# Designing a minibinder for the head-to-tail stopper

The target is the head-to-tail stopper from *Dermacoccus nishinomiyaensis*.

Target sequence: MKPNLPRLRQRITTTMTMRVLIYRDGPLVTDPDTLQDTATRETVWQGSSLIYPQTAPEQQVTVAGADYRVSTYDAVLPDGATFKTGDRLEVTASPDNTTMVGKTFVVRDDPLDGWQIARRAVLQLVD

Starting binder: SNPEEVAKEILKLLEELYDEFKDVIKYLKENGEEANVEELEKILEKFKKLLKKLMKMGIDDPEYFRIRNIATDYLVEMYELVQ

Predicted structure:
Amino acid sequence: MKPNLPRLRQRITTTMTMRVLIYRDGPLVTDPDTLQDTATRETVWQGSSLIYPQTAPEQQVTVAGADYRVSTYDAVLPDGATFKTGDRLEVTASPDNTTMVGKTFVVRDDPLDGWQIARRAVLQLVD
Amino acid sequence: SNPEEVAKEILKLLEELYDEFKDVIKYLKENGEEANVEELEKILEKFKKLLKKLMKMGIDDPEYFRIRNIATDYLVEMYELVQ
Repeated sequence: MKPNLPRLRQRITTTMTMRVLIYRDGPLVTDPDTLQDTATRETVWQGSSLIYPQTAPEQQVTVAGADYRVSTYDAVLPDGATFKTGDRLEVTASPDNTTMVGKTFVVRDDPLDGWQIARRAVLQLVD
Repeated sequence: SNPEEVAKEILKLLEELYDEFKDVIKYLKENGEEANVEELEKILEKFKKLLKKLMKMGIDDPEYFRIRNIATDYLVEMYELVQ
């Protein structure tokens, strides 16, 4: 039977249960009444993703501030995703792995430049 | 609002995708398009092993979602080899 590649792609994307929002700082806007600057943000991209922790994060924990832990994650995103180092990524929905909702990350790097079909990112958790 | 029901649906989809990629490999062999078949078979075997682990786990297991995400990444790798 000849493969239906568009259908296969859609079904694989359905297994990516997390919804993510990628954003960066936008222009400051001054409130005309208070004269205080209001932070804005620019939506870069949103869509489905896989996010999972890299192994052995505990050996990297004890740098500056005992309460601050650095945790590194890998992300896989569809090939239409756009982002760059320094962008922030928030998990906005995760219907079965619900503890991920609200976690925010900073995009660190794209370590797999050779891939053509999916984008990958290294993420650093920000509490 | 029923995380266990969603996880069961995804696991069923993973089982179906395993069978779909078996059929894809069969098609490629039958049509002489064998350049990536050996690599596809290796990845499919790794995916199968993870799927067997997930069938024995519940979403309470702290490793469940990590293992499932690795299995889904294998699906992406196989898709890239067939397109």

All structures and effects on binding described here are computed predictions, presumably reasonable guesses but never measured.

## Candidate 1: E80L

E80L, in helix 3 of the binder, brings a large predicted loss against its parent, the starting design. The glutamate rests against target I117, whereas the leucine finds no lasting partner and the binder sits differently. Leucine might seem a natural neighbor for isoleucine, but this spot may prefer a polar side chain. The parent is kept.

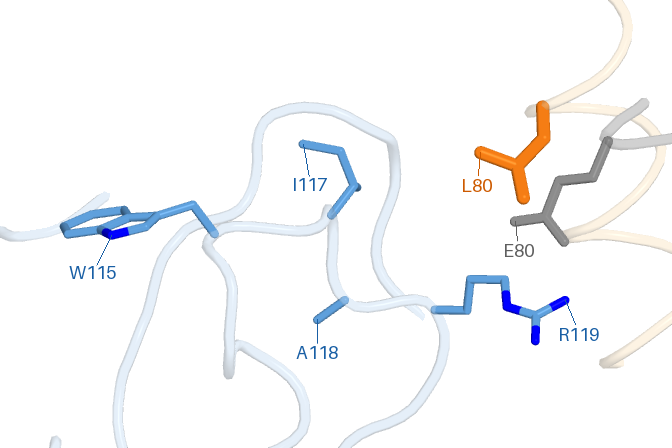
E80L near target W115, I117, A118 and R119, with the old side chain in gray, the new one in orange and target residues in blue. The close-ups each come from a single predicted structure, whose polar contacts are dashed; only those that persist from model to model count as bonds in the text.

## Candidate 2: F65H+R68F

The helix 3 pair F65H+R68F scores far below the parent. Binder F65 lies against target D96 and N97, while binder R68 forms a hydrogen bond to target T17 and a salt bridge to D96. After the replacements, the binder cannot be placed reliably. Phenylalanine cannot supply arginine's polar bonds, a plausible cause, though neither replacement is tested alone.

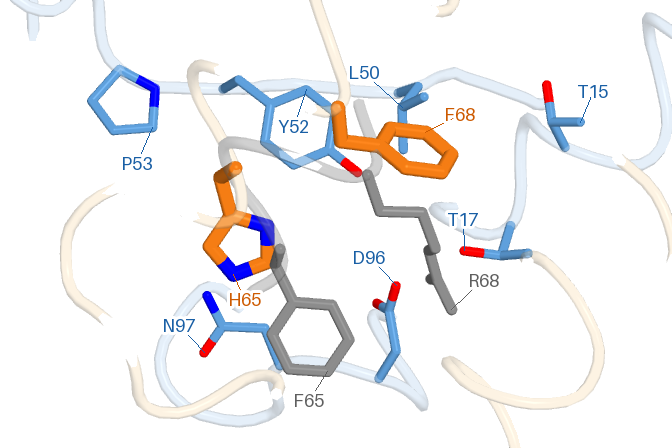
F65H+R68F among target T15, T17, L50, Y52, P53, D96 and N97.

## Candidate 3: E63D

With E63D, predicted binding is essentially unchanged. The glutamate, at the start of helix 3, has no consistent target contact. The shorter aspartate ends up near the similarly charged target E58, at no evident cost. The starting design remains the parent.

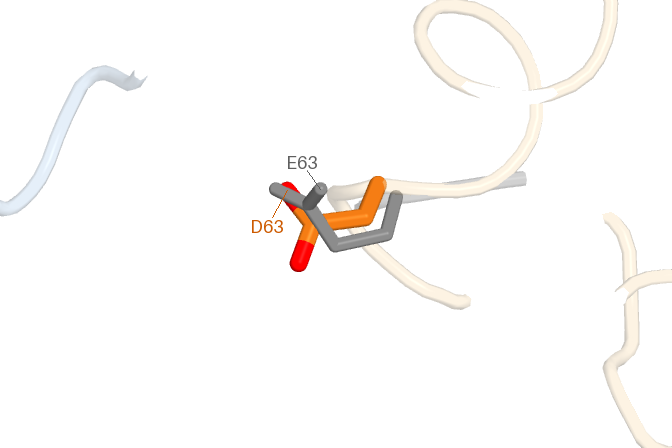
E63D, with no target residue near enough to be drawn.

## Candidate 4: E16A+E20K

In helix 1, E16A+E20K is predicted to be severely damaging. Both glutamates form salt bridges with target R11, and binder E20 also pairs with target R7 and touches L8. The candidate has no dependable bound arrangement. Removing one negative charge and reversing the other probably spoils the match to this positively charged target helix.

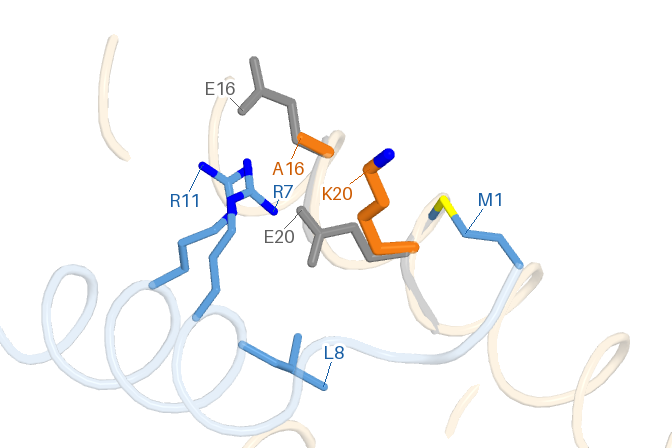
E16A+E20K laid onto the parent's pose, beside target M1, R7, L8 and R11.

## Candidate 5: Y27W

Y27W scores about level with the parent and is not adopted. Near the end of helix 1, either ring lies along target M1, K2 and P3. The larger tryptophan reaches no new partner, which may be why it adds nothing.

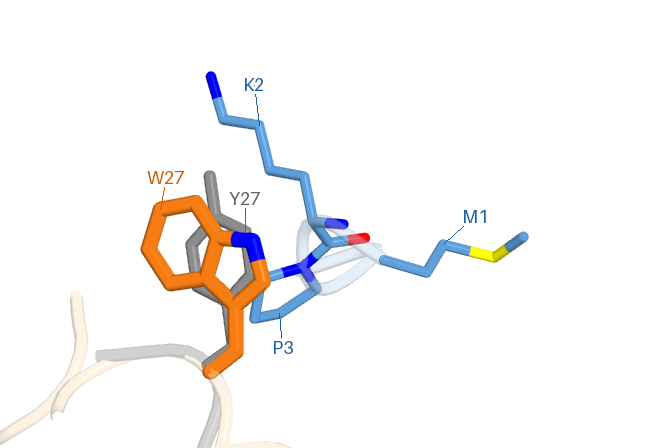
Y27W beside target M1, K2 and P3.

## Candidate 6: L13Q+D73L

L13Q+D73L is predicted to be tolerated, without a gain. In helix 1, L13 contacts target R11, T14 and T15, while glutamine only grazes R11 and T15. In helix 3, D73 has a hydrogen bond to target Y52 and a salt bridge to R120, which leucine trades for nonpolar contact with target V76 and W115.

Elsewhere, binder A7 meets target D96, binder V76 meets target W115, and binder E80 hydrogen-bonds to the backbone of target Q116. Gains and losses may cancel, and the parent stays.

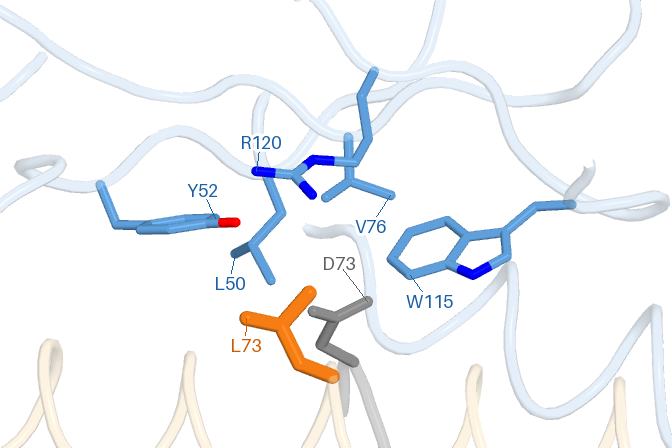
D73L among target L50, Y52, V76, W115 and R120.

## Candidate 7: L75R+V82E

With L75R+V82E in helix 3, the design is predicted to bind far more weakly. In the parent, binder L75 sits against target I12 and binder V82 brushes target L5. The candidate yields no trustworthy complex. Putting charges against these hydrophobic residues is the likely problem, though the share of each replacement is unknown.

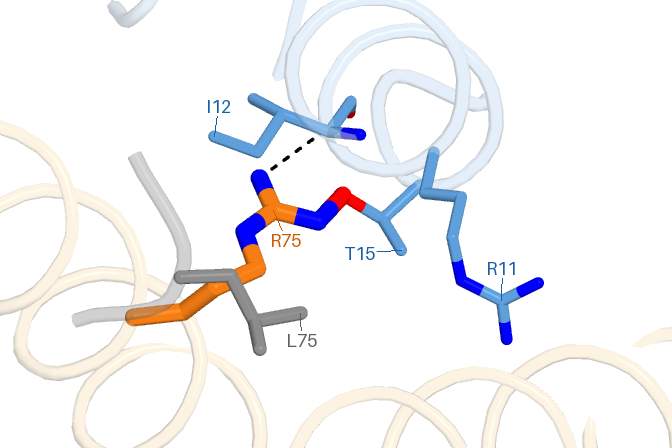
L75R near target R11, I12 and T15.

## Candidate 8: F65G+Y79I

F65G+Y79I, also in helix 3, makes no clear predicted difference and is set aside. Glycine loses the ring's contact with target D96 and only skims N97, and binder P3 also loses target D96. Isoleucine keeps tyrosine's contacts with target L8, R9 and I12 but gives up L5 and I117. Neither ring seems essential, which points toward R68F as the trouble in candidate 2.

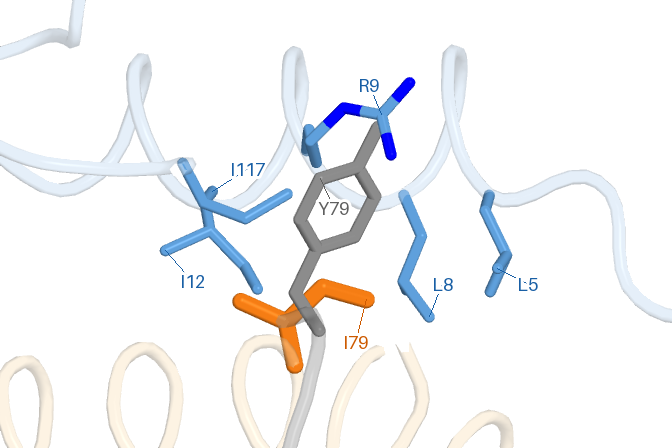
Y79I with target L5, L8, R9, I12 and I117.

## Candidate 9: Q83E

At the binder's C-terminus, Q83E is predicted to be neutral. Glutamine makes glancing contact with target L5 and I117, while glutamate settles against target Q116. Binder E80 also gains a salt bridge to target R120. These new contacts bring no evident benefit, so the parent is unchanged.

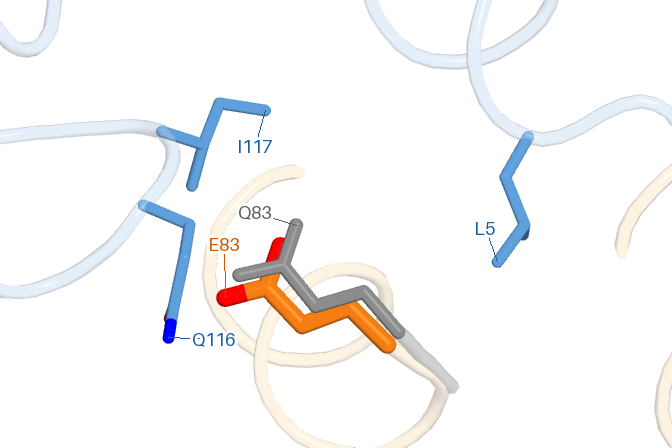
Q83E near target L5, Q116 and I117.

## Candidate 10: V24I

V24I scores much the same as the parent and is not kept. Both side chains rest on target P3 from helix 1, and isoleucine's extra carbon finds no further partner.

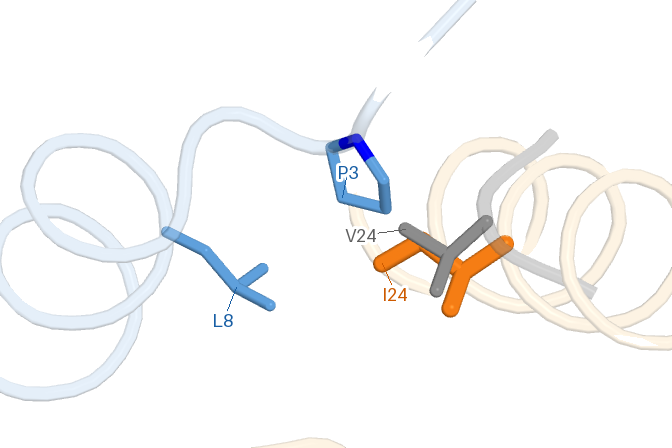
V24I next to target P3 and L8.

## Candidate 11: D73S

D73S brings neither a predicted gain nor a loss, and the parent stands. Serine drops the hydrogen bond to target Y52 and the salt bridge to R120, leaving faint contact with target Y52 and W115. Meanwhile, binder I70 reaches target Y52, binder V76 reaches target W115, and binder E80 bonds to the backbone of target Q116. As in candidate 6, the aspartate looks dispensable, perhaps because its neighbors compensate.

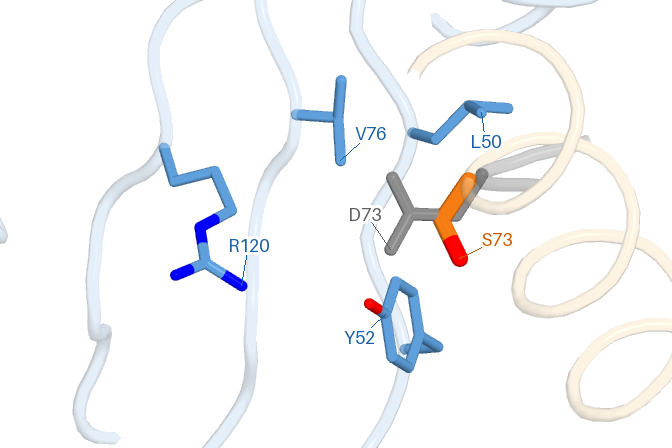
D73S among target L50, Y52, V76 and R120.

## Candidate 12: L17I+Y79L

L17I+Y79L is predicted to bind more tightly and becomes the new parent. In helix 1, isoleucine keeps leucine's contacts with target R11 and I12. In helix 3, L79 retains target R9 and I12 but lacks tyrosine's reach to L5, L8 and I117.

The new contacts appear elsewhere: binder I10 meets target T15, binder V82 meets target L5, and binder Q83 hydrogen-bonds to target R9. The pair may let the helices seat better. Simply shrinking position 79 is an incomplete explanation, since the candidate carrying Y79I shows no gain, and neither replacement can be credited alone.

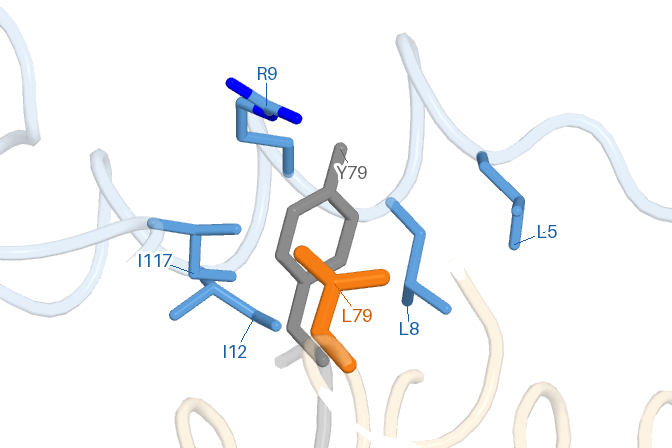
Y79L with target L5, L8, R9, I12 and I117.

## Candidate 13: E20K+E80R

E20K+E80R scores below the new parent. Lysine forfeits the salt bridges to target R7 and R11 and only brushes L8 and R11. Arginine at binder position 80 contacts target W115 in place of I117. Binder I10 also loses target T15, and binder R68 loses its hydrogen bond to target T17. Repulsion between lysine and the target's arginines would fit both this result and candidate 4, although E20K is never isolated.

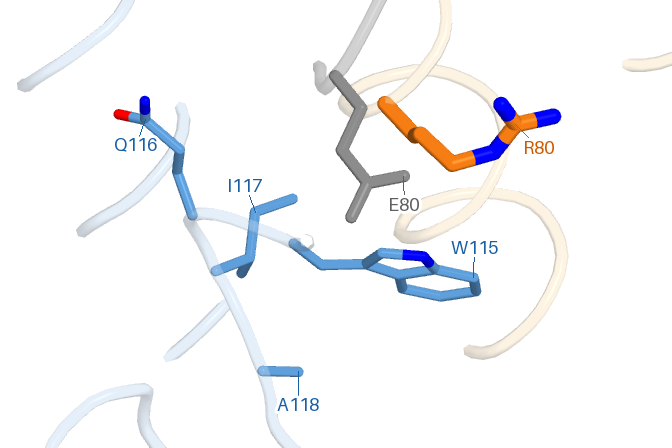
E80R beside target W115, Q116, I117 and A118.

## Candidate 14: E16K+E80H

For E16K+E80H, the result is a predicted loss. The salt bridge from binder E16 to target R11 disappears, and lysine finds no stable substitute. Histidine keeps target I117 and adds W115, while binder V82 loses target L5. The broken charge pair is a reasonable suspect, but every candidate that replaces E80 also scores below its parent.

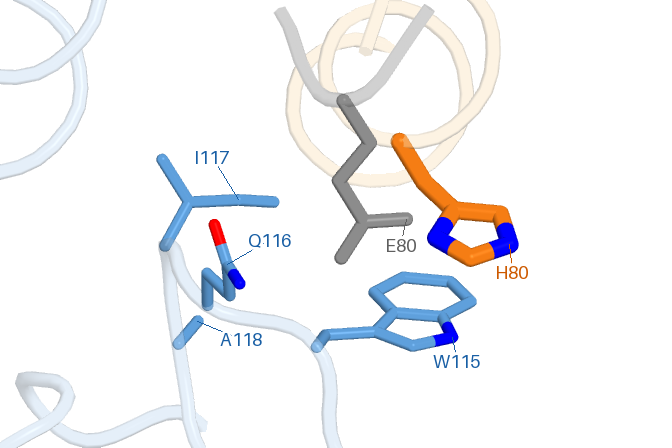
E80H beside target W115, Q116, I117 and A118.

## Candidate 15: N69G

N69G is predicted to be advantageous and is carried forward into the parent. The asparagine in helix 3 presses against target L50 and Y52, which glycine scarcely reaches. Around it, binder E63 gains contact with target A56, binder R68 hydrogen-bonds to the backbone of target T15, and binder V76 meets target W115. Binder E20 loses its packing against target R11, though their salt bridge remains, and binder Q83 loses its bond to target R9.

Glycine usually destabilizes a helix, but here removing the side chain may let helix 3 settle closer to the target.

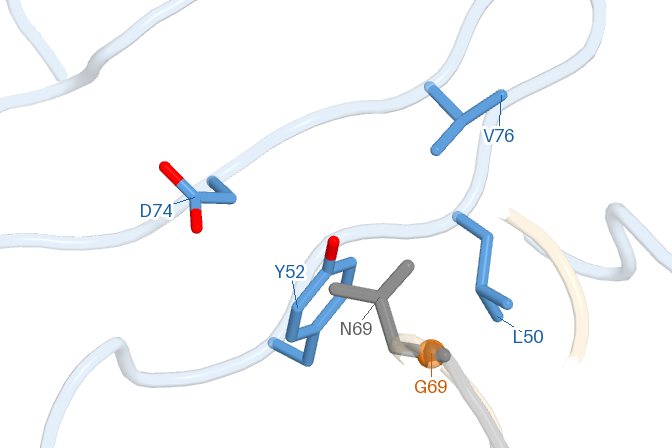
N69G facing target L50, Y52, D74 and V76.

## Candidate 16: Y27M+G69V

Y27M+G69V is predicted to bind more weakly than the glycine-bearing parent. Methionine keeps target M1 and P3 but loses K2, and valine restores fuller contact with target L50 and Y52. Binder E63 loses target A56, and binder R66 loses target P53 and A56.

Several additions fail to compensate: binder E20 leans on target R11 again, binder N31 hydrogen-bonds to the backbone of target M1, and the backbone of binder P62 bonds to target Y52. Renewed bulk at position 69 may displace the start of helix 3, although Y27M could contribute.

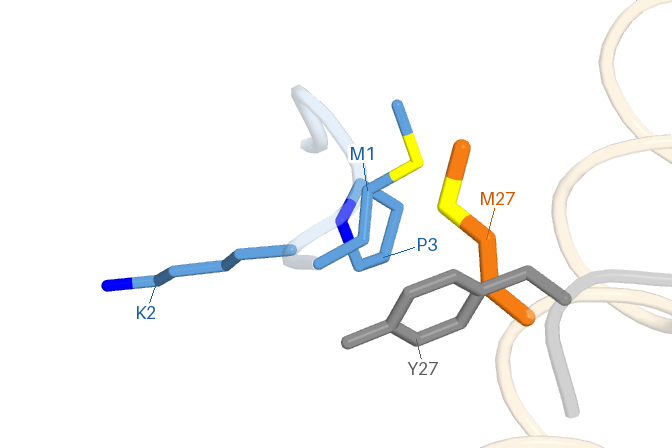
Y27M beside target M1, K2 and P3.

## Candidate 17: V24Y

V24Y is predicted to be tolerated, with no advantage over the parent. Tyrosine contacts target P3 just as valine does, while binder Y27 loses that contact and binder E63 comes near the negative charge of target E58. The site appears to have room for a ring without rewarding it.

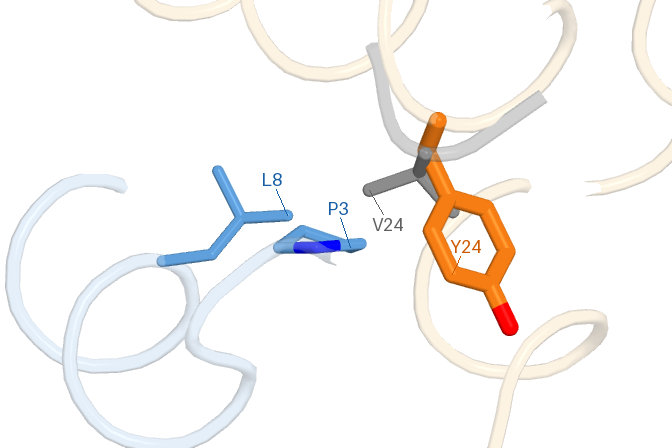
V24Y next to target P3 and L8.

## Candidate 18: Y27L

Y27L scores on a par with the parent and is not adopted. Leucine keeps tyrosine's contacts with target M1, K2 and P3, suggesting that an aromatic ring is optional here. Farther away, binder L79 gains target L5 and binder I17 loses target L8.

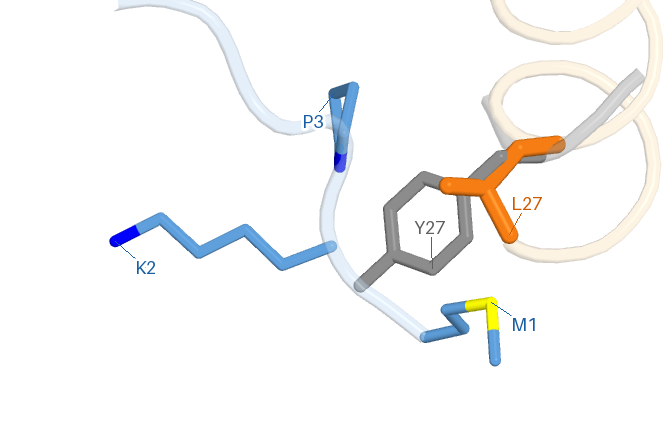
Y27L beside target M1, K2 and P3.

## The final design

The best design is candidate 15, which carries L17I+N69G+Y79L. It scores far above the starting design, and its interface is predicted with confidence.

Final sequence: SNPEEVAKEILKLLEEIYDEFKDVIKYLKENGEEANVEELEKILEKFKKLLKKLMKMGIDDPEYFRIRGIATDYLVEMLELVQ

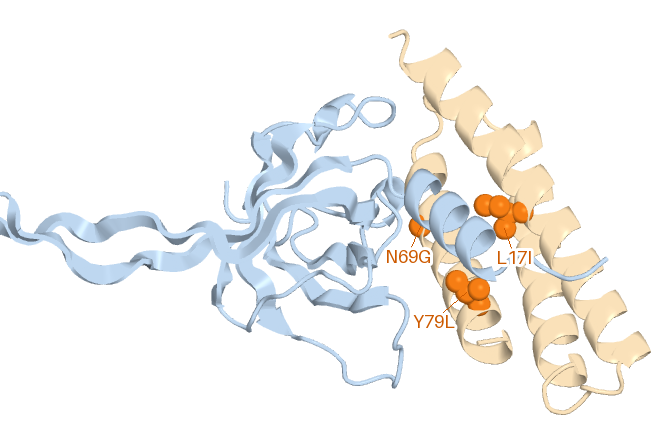
The whole final complex, with the target in pale blue, the binder in pale orange and the side chains that differ from the start as orange spheres.

## What this target wants from a binder

The predictions favor a hydrophobic face, built from helices 1 and 3, against the target helix running from L5 to T15. Binder I17, F21, L75 and L79 gather around target I12, while binder I10, L13 and L14 cover target T15. Isoleucine at 17 and leucine at 79 are favored as a pair.

Charged side chains appear to matter around that face. Binder E16 and E20 meet the positive patch of target R7 and R11, and binder R68 engages target T15, T17 and D96. Glutamate is the best option tried at position 80, where it finally hydrogen-bonds to the backbone of target Q116 and I117. At position 69, opposite target L50 and Y52, the predictions favor glycine.

Other binder positions are permissive. Positions 24 and 27 accept several aliphatic or aromatic side chains, and F65 and D73 look dispensable despite their contacts. The predictions argue against lysine at 16 or 20, charges at 75 and 82 together, leucine at 80, and probably losing R68 or restoring bulk at 69. Of these warnings, only the one about leucine at 80 rests wholly on a replacement made alone.